# Mutational analysis of a nanobody designed against 6-carboxy-5,6,7,8-tetrahydropterin synthase

Target, 6-carboxy-5,6,7,8-tetrahydropterin synthase: MSQIRITKQFSFETGHALFGYDGKCRNVHGHSYKLSVTVIGEPITEQGAVKLGMVIDFSDLKKIVKEEVVDVFDHATVFNKNTPHIELAKELMDRGHSVILADYQPTSENMVIDFAAKITARLPKNISLFSLRLQETESSFAEWFASDN

Starting binder, a 124-residue nanobody: QVQLQESGGGLVQPGGSLRLSCAASGFTFEDYYMSWVRQAPGEGREWVSGIDDDSTFIDYADSVKGRFTIARDNVKNTLYLLMDSLKSDDTAVYYCAKHPSGLMTRALKHIRSWGQGTQVTVSS

A model of the two together, with the target as the first chain:
């Protein structure tokens, strides 16, 4: 019985600002995020199964991640609702911008924690989320590993 | 499983009032942001109003501002929409909608948990 990891990669464009930060990320700005999603499980061995030989169909994994993360965050701007940024968020929403109000500071670390919880809840019981890697720039990323949590 | 059941719709004359209710079960209601969404005959779905988990952030579509009030009761796991000064343009099926955990947006494409709806008809 082999445990096999499979990975699918996604991209999305998201703006944000970090209220109270002492660097440039305090300003509204965007990133071209790259998300690698790795799941682990046993390939299906049941003869006659439509998905025979797969850990999970890549199209099923794609659907989960797009619905929970990519389509929500792509071309949106994220603000922490528990900060004065809530007033800016409301103005942008009133003008028709795609805005997400999150209950956390939208750092890559908090975003990847949020993504892990949402993806895990959607996976079949026999498939586990192994890791996430959220790359925010060419040189920086945040990672979540099931073994660390 | 997430269950959302709307009630309180009906036939009302223009200028009248209705109070809609949405009974929620199958999830920890107090942890989620909620919205009302409506669909007029022959139209797409339209976001109406949203409320965060503790009622500190409340938002309305321009078309209903000043006439509708959203509220929630986290003890009874119920979402409400008080509709005053109803117009014929408010005729629609009204749906209760659950947002993704910890996130609120006006974009309906991200909402995957809906009730069956309650009909509101405003007719002279």
């Amino acid at each position: 019985m082999s445990q096999i990891r499979i990975t699918k990669q996604f991209s999305f464009e998201t703006g944000h600002a970090l209220f109270g930060y002492d660097g440039k990320c305090r300003n509204v700005h965007g990133h071209s995020y790259k998300l690698s999603v790795t799941v682990i499980g046993e390939p299906i061995t049941e003869q006659g199964a439509v998905k025979l030989g797969m850990v999970i169909d890549f199209s099923d994994l794609k659907k989960i991640v797009k619905e929970e993360v990519v389509d929500v965050f792509d071309h949106a701007t994220v603000f922490n609702k528990n900060t004065p940024h809530i007033e800016l968020a409301k103005e942008l929403m009133d003008r028709g911008h795609s805005v997400i109000l999150a209950d956390y500071q939208p750092t890559s670390e908090n975003m990847v924690i949020d993504f892990a919880a949402k993806i895990t809840a959607r996976l079949p019981k026999n498939i586990s989320l192994f890791s996430l890697r959220l790359q925010e720039t060419e040189s920086s990323f945040a990672e979540w590993f099931a073994s660390d949590n | 499983q997430v269950q959302l059941q709307e009630s309180g719709g009906g036939l009302v004359q223009p200028g009248g009032s209705l109070r809609l209710s949405c009974a929620a079960s199958g999830f920890t209601f107090e942890d989620y942001y909620m919205s009302w969404v409506r669909q007029a005959p022959g139209e797409g779905r339209e976001w109406v109003s949203g409320i965060d988990d503790d009622s500190t952030f409340i938002d309305y579509a321009d078309s209903v501002k000043g006439r509708f009030t959203i509220a929630r009761d986290n003890v009874k796991n119920t979402l409400y929409l008080l509709m005053d000064s109803l117009k014929s343009d408010d005729t629609a099926v009204y749906y209760c909608a659950k947002h993704p955990s910890g996130l609120m947006t006006r974009a309906l494409k991200h909402i995957r948990s809906w009730g069956q709806g309650t009909q509101v008809t405003v007719s002279s």

The site comprised a target strand (Ser98 to Ala102) and the neighboring helices and loops. In the starting model, the binder's CDR3 paired with the backbone of this strand, while CDR1 and CDR2 met target Lys81 and CDR2 covered target Ile86 and Leu101. Numbering is sequential along each chain and follows no antibody scheme.

All structures and outcomes described here were computed, and none was measured. Each variant was compared with its parent, the best design up to that point.

## D52Q+H110R

Binder Asp52 in CDR2 formed a salt bridge with target Lys81, and His110 in CDR3 lay against target Asp71 and Val72. The mutations were predicted to be tolerated, without benefit, and the parent was kept. In a shifted pose, binder Arg110 hydrogen-bonded to the target backbone at Asp71, Val72, Asp74 and His75. Binder Asp53 took over the salt bridge, which may have offset the charge removed at position 52.

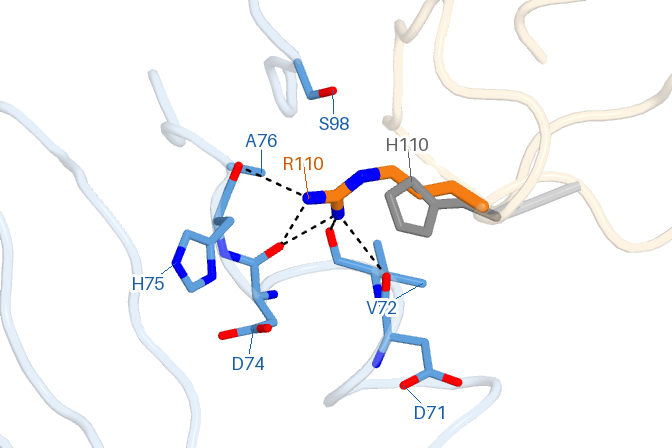
H110R near target Asp71, Val72, Asp74 and His75, with the parent laid onto the new pose (old side chain gray, new orange, target residues blue). Here and below, any dashes link polar atoms that lie close in one sampled model; some don't hold up in repeat predictions, and the text doesn't count them.

## G102D+R112Q

In CDR3, binder Gly102 shared a backbone hydrogen bond with target Asp103, while binder Arg112 touched target Glu67 and paired with Glu68. The calculation strongly disfavored this variant. No reliable pose emerged, so its contacts could not be read. One possibility is that the new aspartate was repelled by target Asp103 and Asp114, although neither mutation was tested alone.

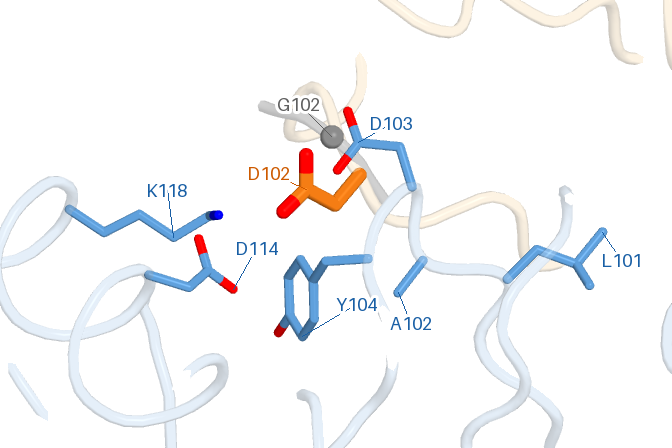
G102D laid onto the parent's pose, near target Asp103, Asp114 and Lys118.

## D54N+I58L+L103F+R112Y

Binder Leu103 sat among target Phe73, Ile100, Ala102 and Lys118, and binder Arg112 paired with target Glu68. In CDR2, Asp54 had no stable contact and Ile58 grazed target Lys90. The variant underperformed in silico. Binder Phe103 contacted target Val72 and Ile100, Tyr112 could not keep the salt bridge, and the backbone bond from binder Gly102 disappeared. The phenyl ring may have fitted the leucine's space poorly, but its share of the loss was not isolated.

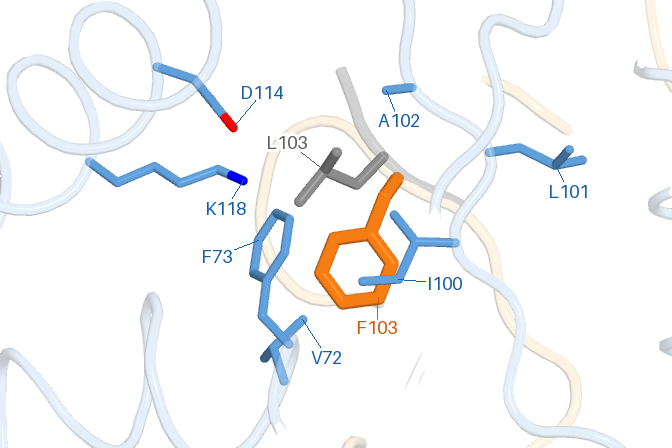
L103F among target Val72, Phe73, Ile100, Ala102 and Lys118.

## F57Y+D59Y

In CDR2, Phe57 covered target Ile86 and Leu101, and Asp59 lay near the like-charged target Asp94. Placing tyrosine at both positions was expected to hurt. Binder Tyr59 gained contact with target Lys90 and Met93, but Tyr57 left target Leu101 and hydrogen-bonded to the target backbone at Lys81. Disturbed hydrophobic packing may have outweighed the relief of charge repulsion.

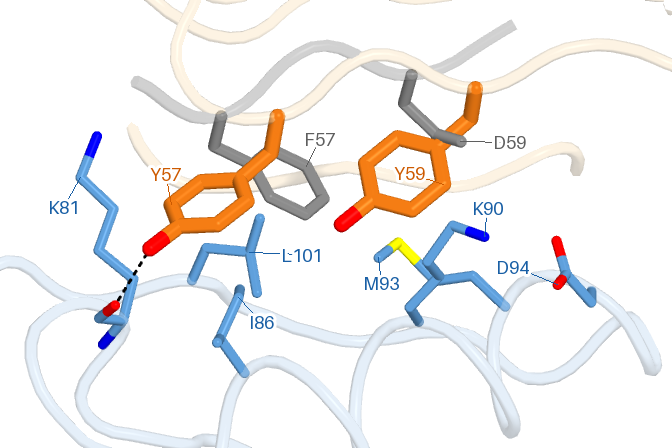
F57Y and D59Y with target Lys81, Ile86, Lys90, Met93 and Leu101.

## D52E+I58E+R106K+R112S

Binder Arg106 in CDR3 rested on target Met93, bonded to its backbone and formed a salt bridge with target Asp94. Binder Asp52 and Arg112 paired with target Lys81 and Glu68, respectively, and Ile58 brushed target Lys90. The result was a predicted loss. The pose moved, binder Glu52 paired with target Lys90, Lys106 lacked the arginine's salt bridge, and Ser112 disengaged. Binder Phe57 also left target Ile86 and Leu101, suggesting that several anchors had weakened together.

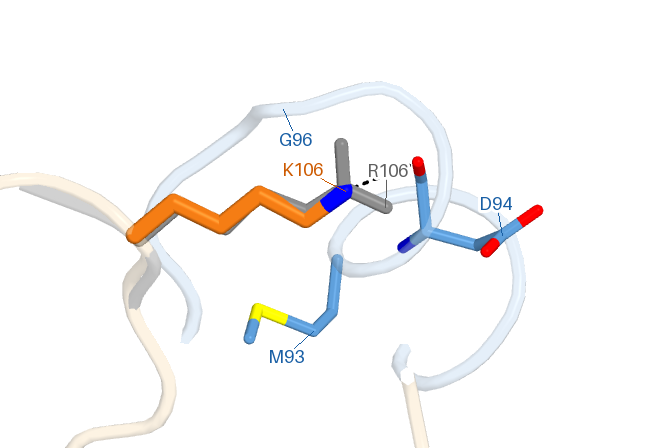
R106K near target Met93, Asp94 and Gly96, with the parent laid onto the new pose.

## P100Y+S101Y+L103Q+H110E

Binder Pro100 skimmed target Lys118, to which the backbone of binder Ser101 was hydrogen-bonded. Binder Leu103 occupied the patch around target Phe73 and Ile100, and His110 met target Asp71 and Val72. This combination was predicted to be severely damaging. The binder could not be placed with confidence, leaving the cause uncertain. A polar group on the hydrophobic patch, an acid beside target Asp71 and crowding by the tyrosines were all plausible contributors.

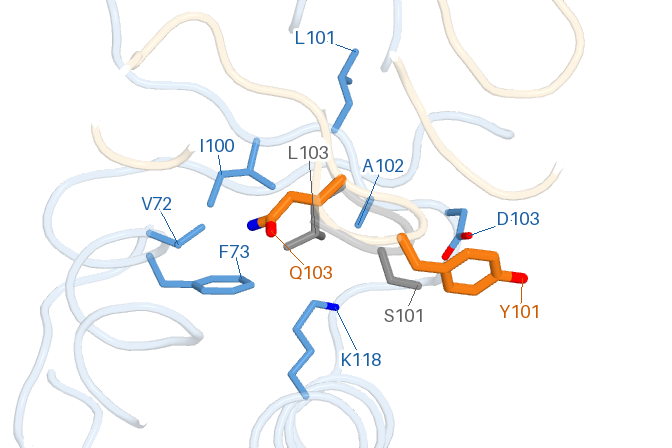
L103Q and S101Y laid onto the parent's pose, near target Val72, Phe73, Ile100 and Lys118.

## Y33Q+H99L+A107K+K109H

Binder Tyr33 in CDR1 leaned on target Lys81. In CDR3, His99 and Ala107 had no persistent contacts, and Lys109 only just reached target Asp71. The variant outperformed its parent in silico, and all four mutations were carried forward.

Of the new residues, only Lys107 engaged the target, through the backbone of Gly96. The pose shifted, however, so that binder Asp53 and Asp54 formed salt bridges with target Lys81 and binder Phe57 reached target Ala89. Binder Gly102 changed backbone partner from target Asp103 to Leu101. The gain may therefore have come from reseating the binder, and could not be assigned to one mutation.

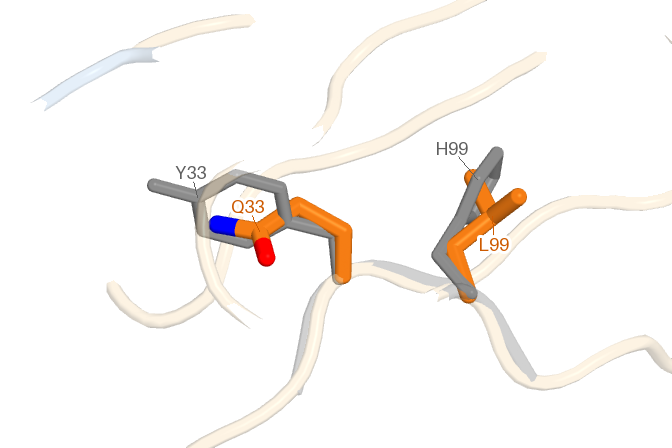
Y33Q and H99L, with the parent laid onto the new pose and no target residue close enough to be drawn.

## D59N+R106N

In the new parent, binder Asp59 touched target Met93 close to Asp94, while binder Arg106 bonded to the Met93 backbone and paired with Asp94. The asparagines were disfavored by the calculation. Binder Asn59 hydrogen-bonded to target Asp94, but Asn106 made only glancing contact with target Met93 and Gly96. Losing the arginine's reach and charge probably cost more than the new bond returned.

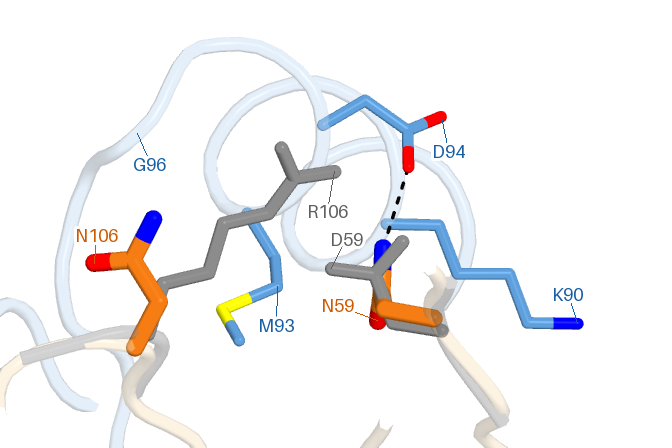
D59N and R106N beside target Lys90, Met93, Asp94 and Gly96.

## T56L+S101E+G102F+R112K

Binder Thr56 in CDR2 had no stable contact, and Ser101 lightly touched target Val72 and Lys118. Binder Gly102 bonded to the backbone of target Leu101, and Arg112 now paired with target Glu67. Together the mutations were expected to hurt. Binder Glu101 gained a salt bridge with target Lys118 but approached Asp114, Phe102 spread over target Ile100 to Tyr104, and Lys112 lost contact. Repulsion and the broken link to target Glu67 may have outweighed the added packing.

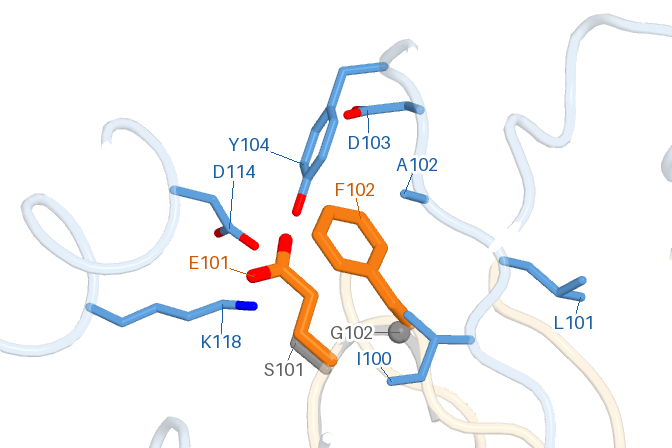
G102F and S101E near target Ile100 to Tyr104, Asp114 and Lys118.

## G102Q+I111V

Binder Gly102 held target Leu101 through its backbone alone, and Ile111 in CDR3 had no lasting contact. The calculation favored this variant, which became the parent. Binder Gln102 kept the backbone bond, lay against target Ile100 and hydrogen-bonded to target Asp114 and Lys118. A neutral amide can both donate and accept hydrogen bonds, which suits such oppositely charged neighbors. Binder Val111 remained uninvolved, making glutamine the likelier, though unproven, source of the gain.

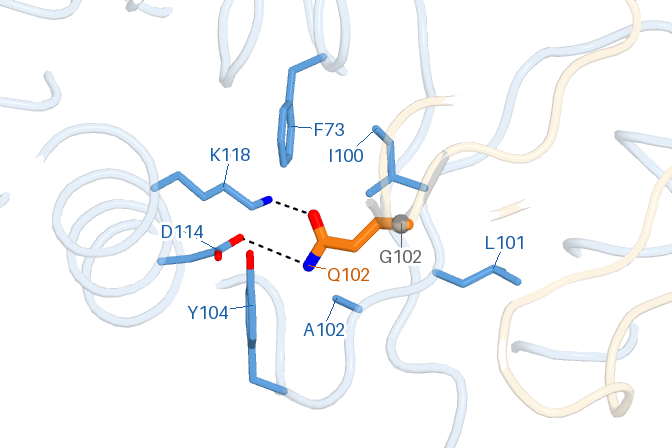
G102Q with target Ile100, Leu101, Asp114 and Lys118.

## D31K+I58T

Neither binder Asp31 in CDR1 nor Ile58 in CDR2 contacted the target consistently. The mutations were predicted to be neutral and were not retained. Binder Lys31 found no partner and Thr58 merely grazed target Lys90, consistent with both positions being peripheral.

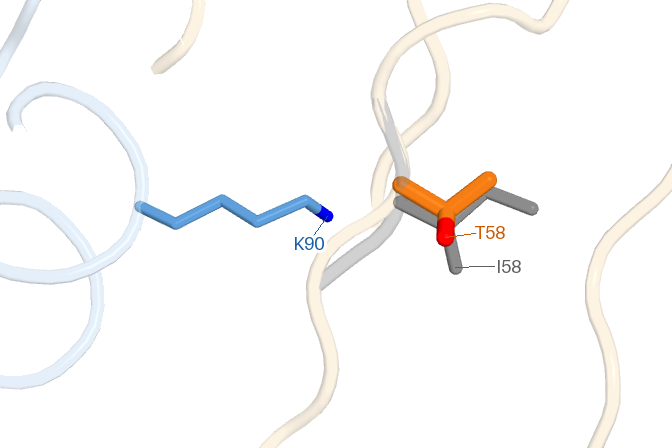
I58T beside target Lys90.

## Q33T+D52N

Binder Gln33 brushed target Leu101, and Asp52 formed a salt bridge with target Lys81. The pair was predicted to be advantageous and was carried forward. Binder Thr33 made no stable contact, Asn52 only skimmed target Lys81 and Leu101, and Gln102 lost its bond to target Asp114. These contacts did not explain the gain. With binder Asp53 and Asp54 already serving target Lys81, neutralizing their neighbor may have eased repulsion within CDR2.

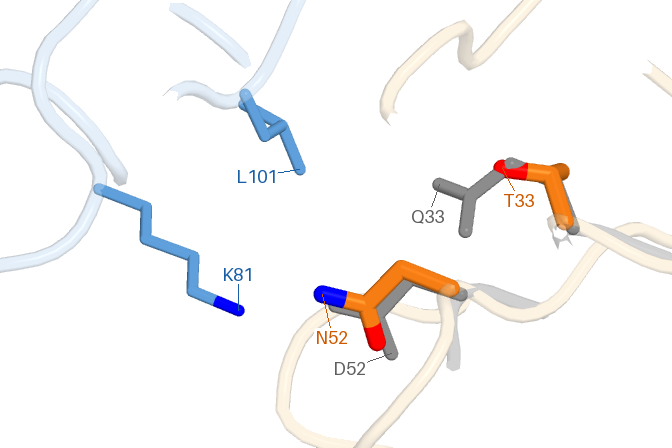
D52N and Q33T near target Lys81 and Leu101.

## T56S+S101P

Binder Thr56 and Ser101 made marginal contact with target Lys81 and Lys118, respectively. In silico, the variant roughly matched the parent, which was kept. Binder Ser56 behaved like the threonine, and Pro101 had no stable contact, suggesting that neither original side chain contributed much.

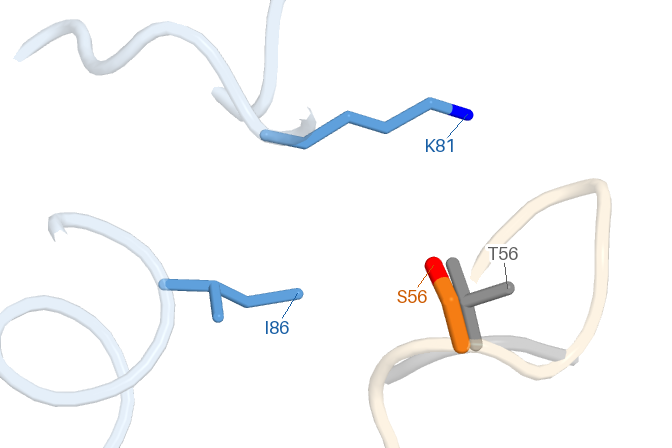
T56S near target Lys81 and Ile86.

## T56S+K107N

Binder Thr56 grazed target Lys81, and Lys107 by now only brushed target Gly96 and Ser98. Neither gain nor loss was predicted, and the parent was unchanged. Binder Asn107 disengaged, while framework Trp47 met target Met93 and the backbone of binder Ile58 bonded to target Lys90. The lysine at binder position 107 thus appeared dispensable in this background.

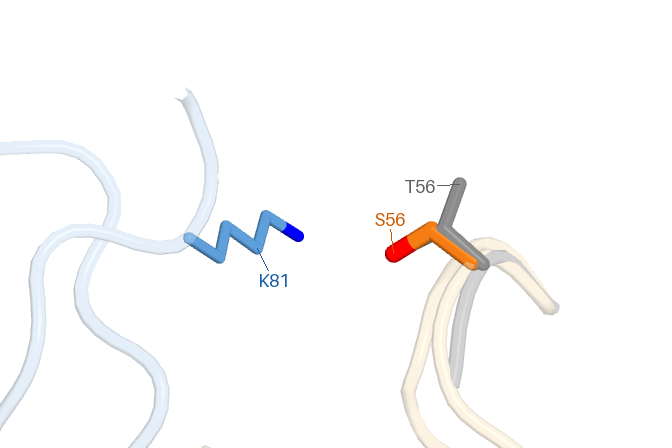
T56S beside target Lys81.

## Q102M+R112Q

Binder Gln102 bonded to target Lys118 and the Leu101 backbone, while binder Arg112 lay against target Glu67 and bonded to its backbone. The mutations were predicted to be tolerated, with no advantage, and were not adopted. Binder Met102 kept the backbone pairing and contacted target Phe73 and Ile100 to Ala102. This hydrophobic packing may have balanced a weaker contact from binder Gln112 and the loss of the Arg106 salt bridge. Tolerance of R112Q here also pointed toward G102D as the main cause of the large loss with G102D+R112Q, although the parents differed.

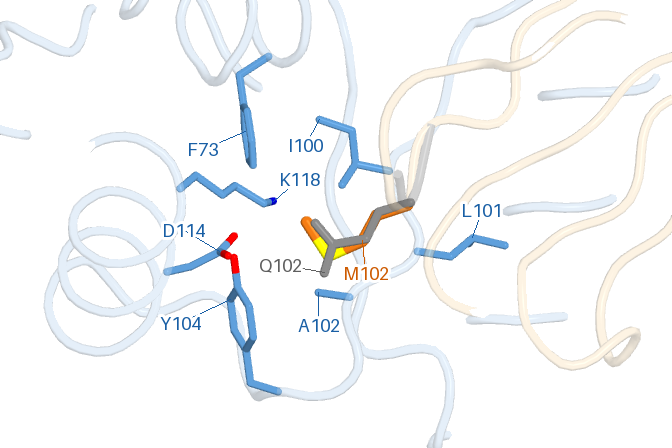
Q102M among target Phe73, Ile100, Leu101, Ala102 and Lys118.

## Final design: Y33T+D52N+H99L+G102Q+A107K+K109H+I111V

The best design was the variant produced by Q33T+D52N: QVQLQESGGGLVQPGGSLRLSCAASGFTFEDYTMSWVRQAPGEGREWVSGINDDSTFIDYADSVKGRFTIARDNVKNTLYLLMDSLKSDDTAVYYCAKLPSQLMTRKLHHVRSWGQGTQVTVSS

It far outperformed the starting nanobody in silico, and its interface was modelled with confidence.

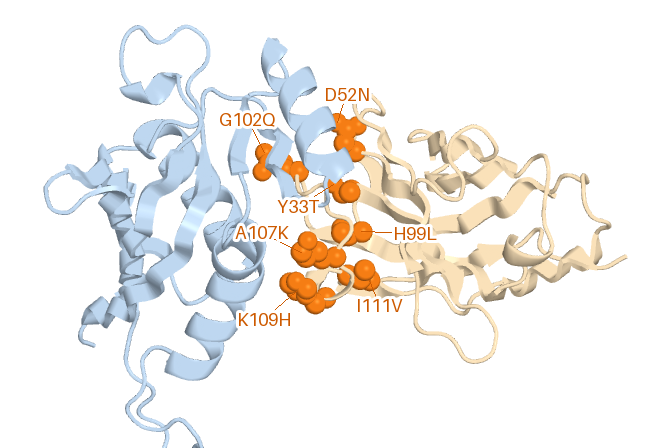
The final complex, with the target pale blue, the binder pale orange and side chains that differ from the start as orange spheres.

For this target, the predictions favored a CDR3 running along the exposed strand, with the backbones of binder Gln102 and Met104 bonded to target Leu101 and Val99. Binder position 102 suited a flexible, uncharged side chain such as glutamine or methionine. Nonpolar binder Pro100 and Leu103 covered target Val72, Thr105 bonded to target Ser98, and the long, cationic Arg106 engaged target Met93 and Asp94. Framework Lys65 also paired with target Asp94, while binder Arg112 reached target Glu67 but appeared replaceable by glutamine.

In CDR2, the favored arrangement placed the hydrophobic ring of Phe57 against target Ile86, Ala89, Lys90, Met93 and Leu101. Acidic binder residues 53 and 54 faced target Lys81, next to a neutral residue 52.

Disfavored variants carried an acid or aromatic ring at binder position 102, phenylalanine or glutamine at 103, lysine or asparagine at 106, or tyrosines at 57 and 59. Each of these came with other mutations, so the predictions argued for avoiding them without establishing their individual costs.